# Recognition of an ACT Domain Protein by a Minibinder

The starting design is a 63-residue minibinder modelled against the UPF0735 ACT domain-containing protein E7405_04320 from Oscillospiraceae. All structures and outcomes here are computed predictions, not experimental measurements.

Target: MKINKCICGVNNKMPGRDKLYVVSKEALSSVLLKTLHAKELLETKKVSSITEAIEKAQLSRGAFYKYKDLIMPFYDMQSEKKITFLMVLEDVKGVLSKILNIMAKYNVNVITINQNVPINKVANVTITVDTFDTKIKTKDLVTKIEGIDGVKKIDIISSGT

Starting design: MKIIIIESPGLDIFVVVSEDSDGQPQIQLRLSRKFQRAFKKNPEKYNKIILDILERVLEIARN

In silico complex, binder last:
Amino acid sequence: MKINKCICGVNNKMPGRDKLYVVSKEALSSVLLKTLHAKELLETKKVSSITEAIEKAQLSRGAFYKYKDLIMPFYDMQSEKKITFLMVLEDVKGVLSKILNIMAKYNVNVITINQNVPINKVANVTITVDTFDTKIKTKDLVTKIEGIDGVKKIDIISSGT
Amino acid sequence: MKIIIIESPGLDIFVVVSEDSDGQPQIQLRLSRKFQRAFKKNPEKYNKIILDILERVLEIARN
Repeated sequence: MKINKCICGVNNKMPGRDKLYVVSKEALSSVLLKTLHAKELLETKKVSSITEAIEKAQLSRGAFYKYKDLIMPFYDMQSEKKITFLMVLEDVKGVLSKILNIMAKYNVNVITINQNVPINKVANVTITVDTFDTKIKTKDLVTKIEGIDGVKKIDIISSGT
Repeated sequence: MKIIIIESPGLDIFVVVSEDSDGQPQIQLRLSRKFQRAFKKNPEKYNKIILDILERVLEIARN
């Protein structure tokens, strides 16, 4: 992967908001990695208290409170069952709009949307959803999406099974 | 890699611009739980927001 020389963050001074950055794990200091580890233990309930979390992460209580609200994992994978739709769409703007409306109608939680630059009005679009409390079976959802004019291909990947 | 963070009051969308295996720009939107709930309640409004963000980010990624 080539490193892009231009790193552009949105620098704004909105009240209560600071500019955020995404960095690779290798760029993080030990204390930040330990903070993330302690937060993960609490999130996944592998520990029952902050005291236990910081002990297991080999992190001081002061460091935990200093950093806990300043660093978080980039949201891309959760412990919940997830389904990823791998699609080839023509007329991406209009077709994607219809797909998103169907997902909202059936209470499907859209977590991420990934799209490349369209080539000849065709783009690869990937949508990751969770299946918690959905009002449609996955097979029926695929059938409804596949029936939209402009959906050239659709495949699914389940991360849970 | 270009990182664009787009915030609205009370709603967060995180945008990451990267490259695919062919070196072409690839855009990922990560929707907060709050955004997901708002989207389900008013899909027409937030559908347009998602599409507008994707269009604008594609313009930036092309230079």

The binder's third strand pairs with a target strand, forming backbone hydrogen bonds to Ile111, Ile113, Gln115 and Val117. Two binder helices cover the adjoining surface, including Leu96, Leu100 and Ala104 of a target helix. Each mutant carries replacements in the best binder so far, called the template.

## Mutant 1

Proline 25 changes to glutamate and leucine 29 to isoleucine, at strand positions paired with target Val117 and Ile113. Binding is predicted to deteriorate. Both backbone bonds survive in a shifted pose, but the proline's packing against Val117 disappears, which may contribute.

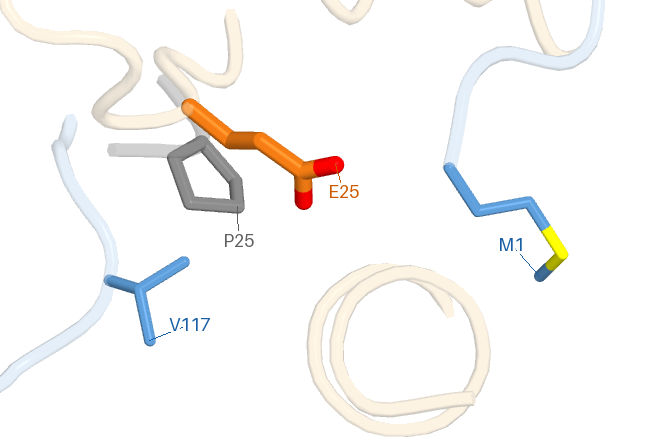
Proline 25 to glutamate, overlaid on the new pose near target Met1 and Val117, with the old side chain gray, the new orange and target residues blue. Throughout, dashed lines are the polar contacts of just the one model drawn; the text follows the consensus of the predictions, so the two can differ.

## Mutant 2

Isoleucine 4 changes to glycine, leucine 29 to phenylalanine and lysine 40 to arginine. The isoleucine has no steady target contact, the leucine pairs with target Ile113, and the lysine hydrogen-bonds to target Asn107 and Asn109. This binder is expected to grip far worse. Arginine keeps those bonds and phenylalanine adds packing, but binder Pro25 loses its backbone bond. Glycine may also destabilize the first strand.

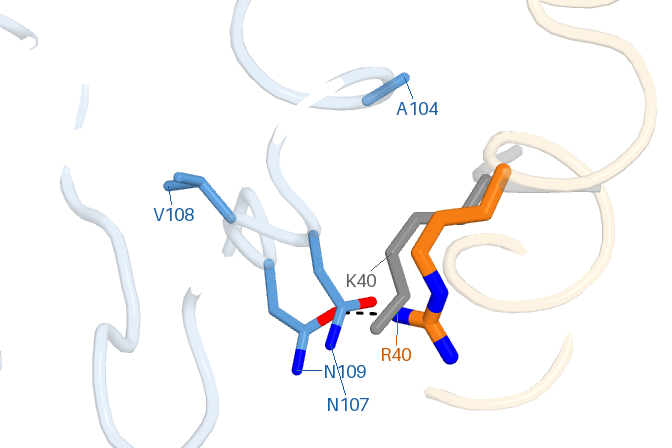
Lysine 40 to arginine, beside target Asn107 and Asn109.

## Mutant 3

Glutamate 19, without a steady partner, changes to phenylalanine; leucine 31, against target Val110, to asparagine; and lysine 40, bonded to the target asparagines, to tyrosine. Predicted association is strongly disfavored relative to the template. No reliable pose emerges, so the cost of a polar residue at 31 remains conjecture.

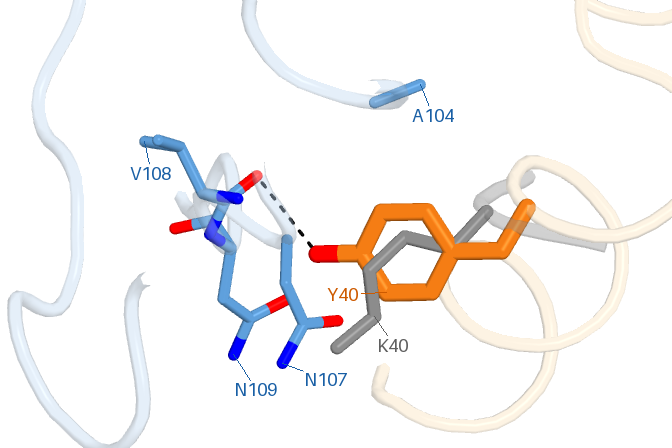
Lysine 40 to tyrosine, with target Asn107 and Asn109.

## Mutant 4

Asparagine 47, which hydrogen-bonds from the second helix to target Ser97 and Asn101, changes to alanine. The replacement is computed to be about affinity-neutral. Alanine keeps only the contact with target Leu100, suggesting that the hydrogen bonds barely repay the cost of displacing water.

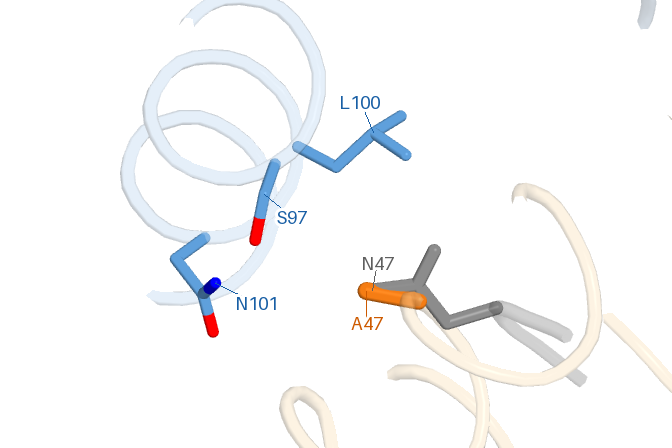
Asparagine 47 to alanine, facing target Ser97, Leu100 and Asn101.

## Mutant 5

Leucine 31, resting against target Val110, changes to methionine. Predicted binding persists essentially unchanged. Methionine also reaches target Thr112 and Ile113, but binder Ile50 loses its contact with Ile113, so gain and loss may cancel.

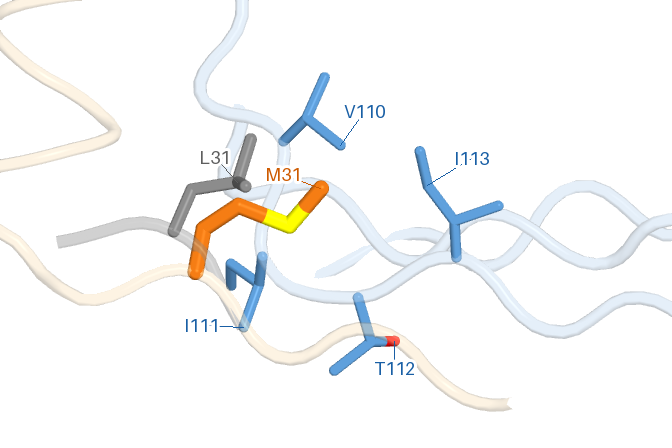
Leucine 31 to methionine, along target Val110 through Ile113.

## Mutant 6

Isoleucine 27, paired with target Gln115, changes to methionine; leucine 54, grazing target Leu96, Ile113 and Gln115, to glutamine; and leucine 58, against target Val117 and Pro118, to valine. The modelled grip is far worse, and the binder cannot be placed reliably. Thinning the second helix's nonpolar face may harm both fold and interface.

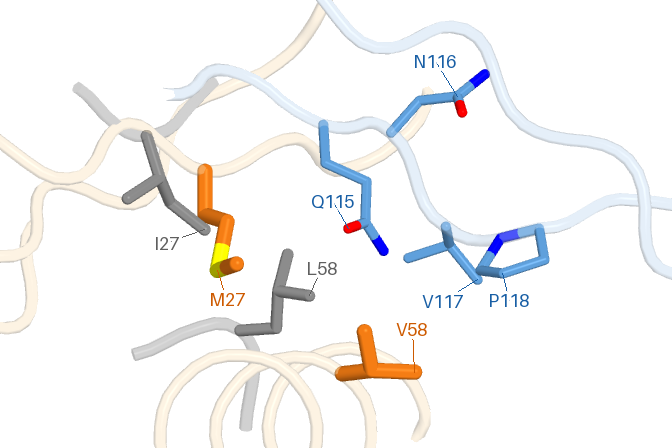
Leucine 58 to valine and isoleucine 27 to methionine, with target Gln115 through Pro118.

## Mutant 7

Phenylalanine 14 changes to asparagine, valine 16 to isoleucine and arginine 33 to threonine. Only the arginine steadily engages the target, through a salt bridge to Asp130. Predicted association is on par with the template. None of the new residues holds a contact, so the bridge appears dispensable.

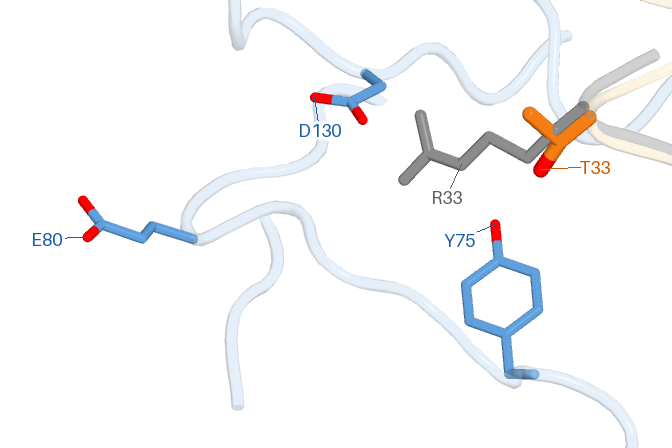
Arginine 33 to threonine, near target Tyr75, Glu80 and Asp130.

## Mutant 8

Glutamine 24, a third-strand residue without a steady target partner, changes to arginine. The replacement is predicted to enhance affinity, and this mutant becomes the template. Arginine hydrogen-bonds to target Asn116 and the Val117 backbone and lies against Ile119. As the pose adjusts, binder Asp20 and Gln26 also engage Asn116. A long side chain with a hydrogen-donating tip plausibly extends the interface toward this target loop.

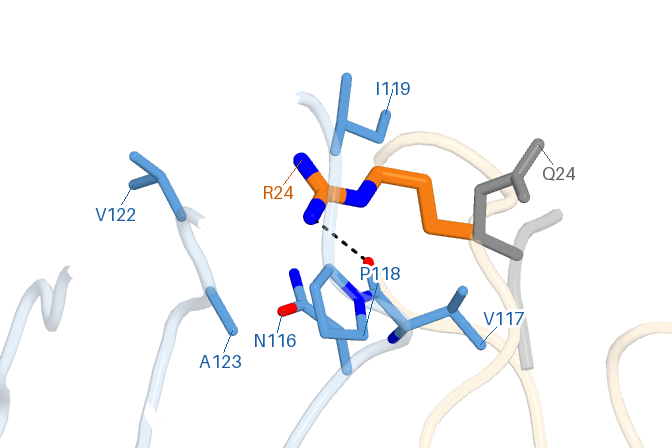
Glutamine 24 to arginine, near target Asn116, Val117 and Ile119.

## Mutant 9

Leucine 29, paired with target Ile113, changes to isoleucine; leucine 31, against target Val110, to tyrosine; and leucine 51, against target Lys93, Leu96 and Ser97, to arginine. Predicted binding deteriorates sharply. No dependable pose explains why, although bulk at 31 and positive charge near Lys93 are candidates.

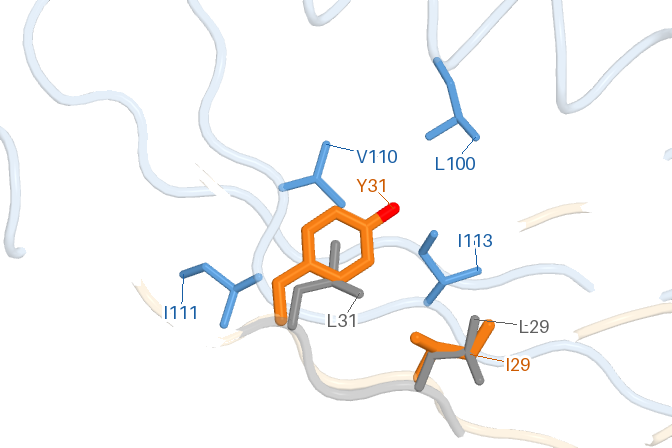
Leucine 31 to tyrosine and leucine 29 to isoleucine, overlaid on the earlier pose near target Val110 and Ile113.

## Mutant 10

Isoleucine 50, touching target Leu100 and Ile113, changes to threonine, and leucine 58, touching target Val117 and Pro118, to aspartate. This binder is expected to grip worse. Threonine loses Ile113, and aspartate scarcely reaches its neighbors. New bonds from binder Arg24 and Arg62 to the target backbone apparently cannot offset the lost hydrophobic contact.

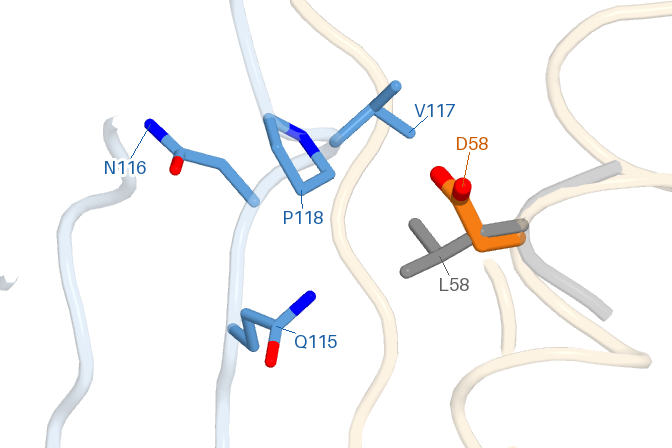
Leucine 58 to aspartate, beside target Val117 and Pro118.

## Mutant 11

Glutamine 28, brushing target Ile113 and Asn114, changes to serine, and lysine 40, bonded to target Asn107 and Asn109, to leucine. Predicted association is favored over the template, and both replacements are carried forward. Serine hydrogen-bonds to Asn114, while leucine trades polar bonds for packing against target Ala104 and Asn107. Either the short, easily ordered serine or the added nonpolar surface could be responsible.

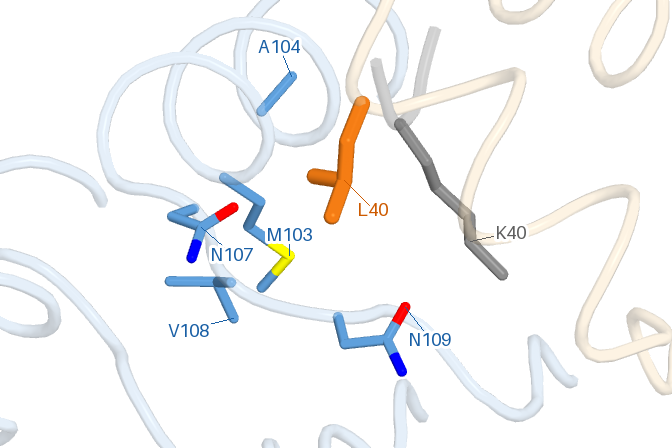
Lysine 40 to leucine, near target Ala104, Asn107 and Asn109.

## Mutant 12

Isoleucine 5, without a steady partner, changes to aspartate; leucine 31, against target Val110, to tryptophan; and arginine 56, against target Ile3, to lysine. The combination is computed to reduce affinity. Tryptophan reaches target Ile113 but loses the backbone bond to Ile111, and binder positions 36, 40, 50 and 56 shed contacts. The large ring may crowd the strand pairing.

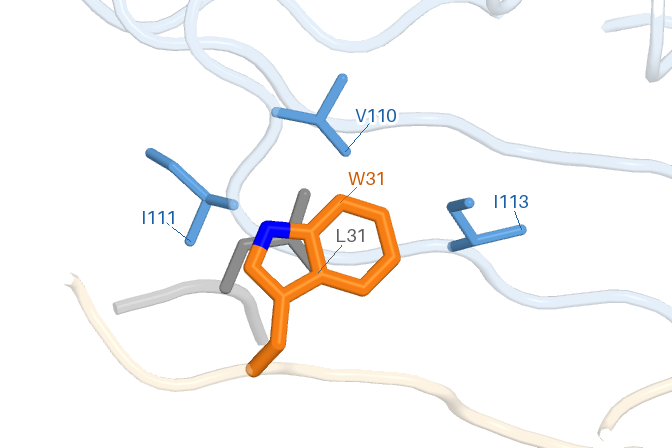
Leucine 31 to tryptophan, beside target Val110, Ile111 and Ile113.

## Mutant 13

Serine 8, with no lasting contact, changes to leucine; isoleucine 27, paired with target Gln115, to valine; and phenylalanine 39, against target Leu100 and Ala104, to leucine. Modelled binding stays about the same. Valine preserves the pairing, while binder Leu39 only grazes the target, suggesting that the ring is not essential.

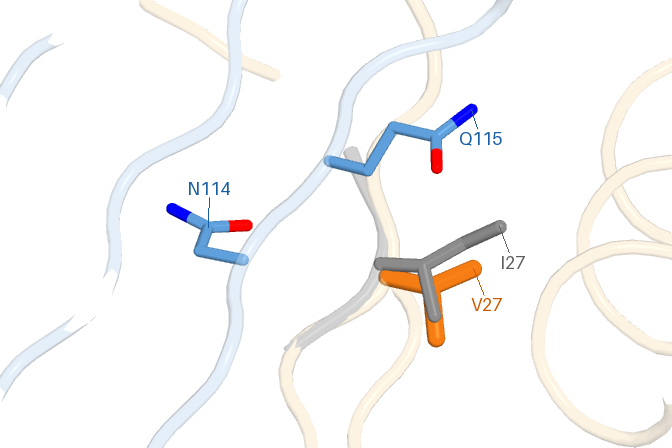
Isoleucine 27 to valine, overlaid on the new pose near target Asn114 and Gln115.

## Mutant 14

Glutamine 26, against target Asn116, changes to methionine; isoleucine 27, paired with target Gln115, to valine; and valine 57, without a steady partner, to tyrosine. This binder is predicted to grip better and becomes the template. Methionine spans Gln115 and Asn116, binder Leu58 moves from target Pro118 to Gln115, and tyrosine holds no target contact. Methionine's broader packing is a plausible cause, though it is not isolated.

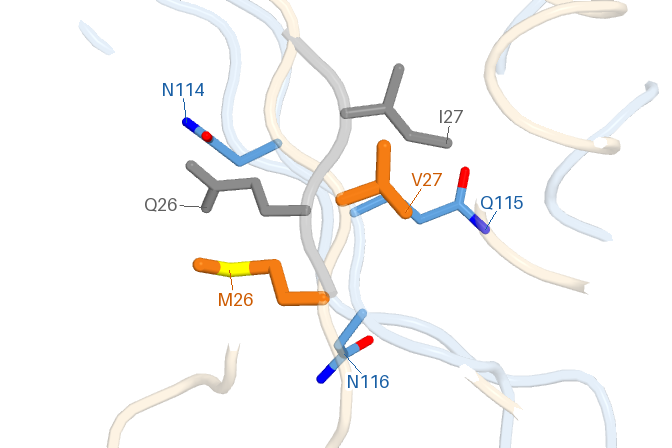
Glutamine 26 to methionine and isoleucine 27 to valine, along target Asn114 through Asn116.

## Mutant 15

Asparagine 47, bonded to target Ser97 and Asn101, changes to alanine, and leucine 58, against target Gln115 and Val117, to serine. Computed association is on par with the template. Alanine again forfeits the bonds, while serine still touches Val117. New contacts from binder Leu54 and Arg62 may compensate.

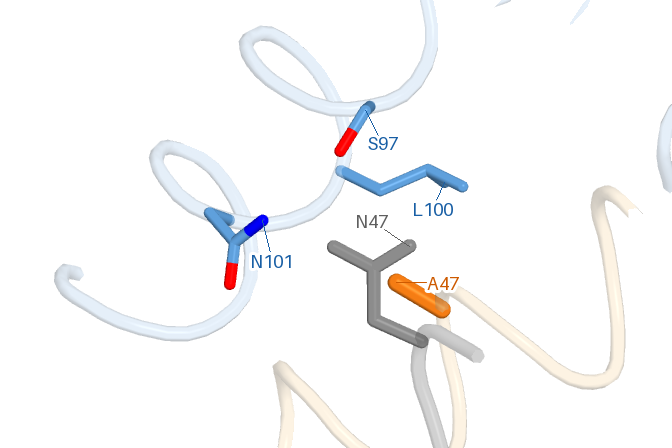
Asparagine 47 to alanine, beside target Ser97, Leu100 and Asn101.

## Mutant 16

Isoleucine 6, without a steady partner, changes to valine, and aspartate 20, bonded to target Asn116, to glutamine. The pair is predicted to be roughly affinity-neutral. Glutamine keeps the bond, and in a shifted pose valine meets target Leu20, Tyr21 and Val22. Why this extra contact brings no gain is unclear.

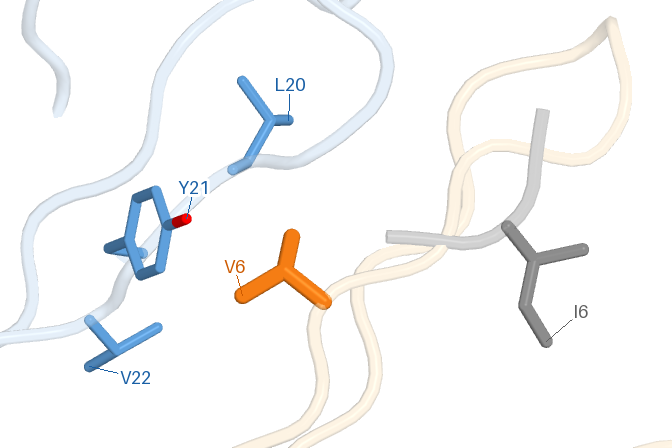
Isoleucine 6 to valine, overlaid on the new pose near target Leu20, Tyr21 and Val22.

## Mutant 17

Arginine 24, bonded to target Asn116 and the Val117 and Val122 backbone, changes to isoleucine, and leucine 31, against target Val110, to lysine. Binding is expected to deteriorate greatly. Isoleucine retains packing but none of those bonds. Lysine bonds to the Val110 backbone, while binder Phe39 and Leu40 lose contacts with the target helix. Lost anchoring and a charge in nonpolar surroundings may both contribute.

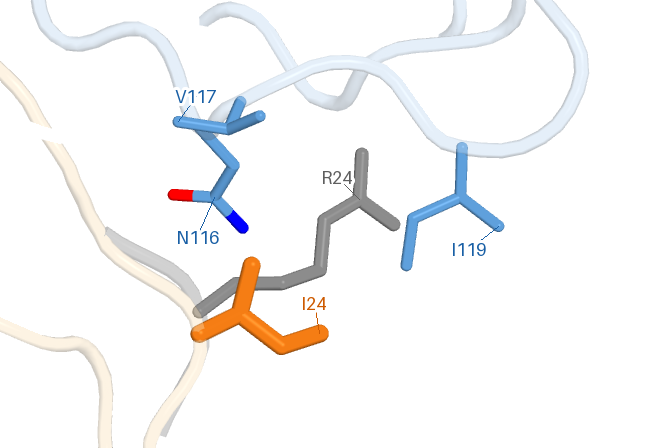
Arginine 24 to isoleucine, overlaid on the new pose near target Asn116, Val117 and Ile119.

## Mutant 18

Arginine 33, bridged to target Asp130, changes to glutamine; isoleucine 50, against target Leu100 and Ile113, to asparagine; and leucine 51, against target Leu96 and Ser97, to glutamine. The predicted grip is worse. The bridge disappears, asparagine loses Leu100, and binder Gln51 only skims the target helix. Since mutant 7 tolerates losing the bridge, the polar replacements at 50 and 51 are the likelier cause.

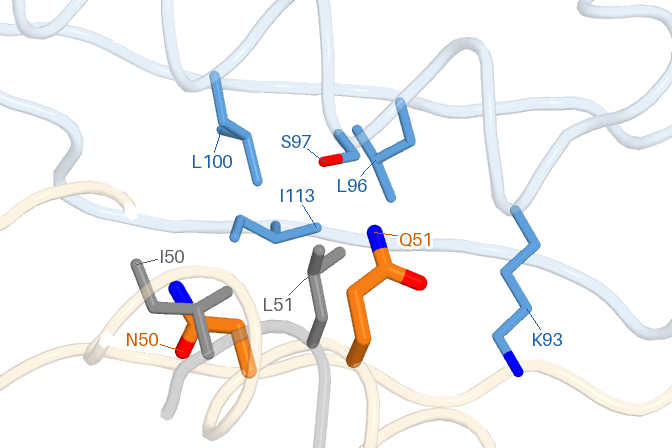
Leucine 51 to glutamine and isoleucine 50 to asparagine, near target Leu96, Ser97, Leu100 and Ile113.

## Mutant 19

Glycine 10, a loop residue with no lasting target contact, changes to lysine. Predicted association roughly matches the template's. Lysine also finds no partner, presumably because it lies away from the interface.

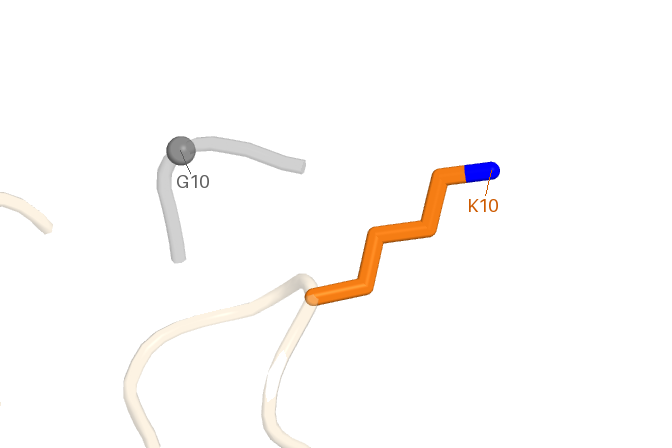
Glycine 10 to lysine, overlaid on the new pose, with no target residue close enough to draw.

## What the target wants from a binder

The best design is mutant 14, which is predicted to bind far better than the start, through a confidently modelled interface. Its accumulated replacements are Arg24, Met26, Val27, Ser28, Leu40 and Tyr57.

Final design: MKIIIIESPGLDIFVVVSEDSDGRPMVSLRLSRKFQRAFLKNPEKYNKIILDILERYLEIARN

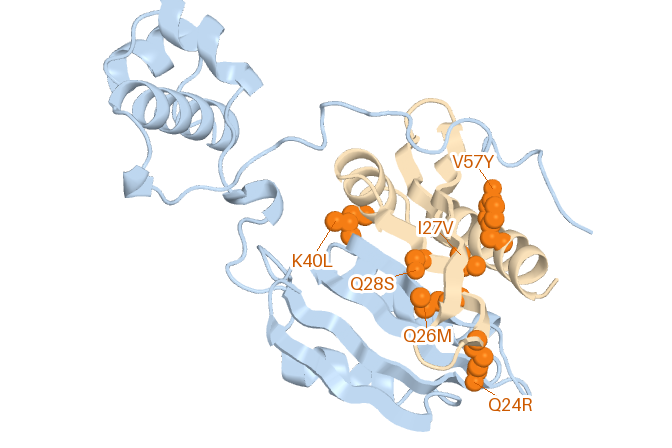
The final complex, with the target pale blue, the binder pale orange and side chains that differ from the start as orange spheres.

The predictions favor a binder strand whose positions 25, 27, 29 and 31 pair with the target backbone from Val117 to Ile111. Arginine at 24, reaching target Asn116 and the adjoining loop, is the only gain traced to a single replacement. Methionine at 26, serine at 28 and leucine at 40 are favored within their combinations. Position 31 suits a moderate nonpolar side chain, leucine or methionine, and positions 50 and 51 suit aliphatic residues covering target Leu96, Leu100 and Ile113.

The salt bridge from binder position 33 and the hydrogen bonds from 47 appear optional, and 58 accepts serine in one setting. Judging from mutants with several replacements, the predictions disfavor polar, charged or bulky aromatic residues at 31, polar residues at 50 and 51, aspartate at 58, and changes that break the strand pairing.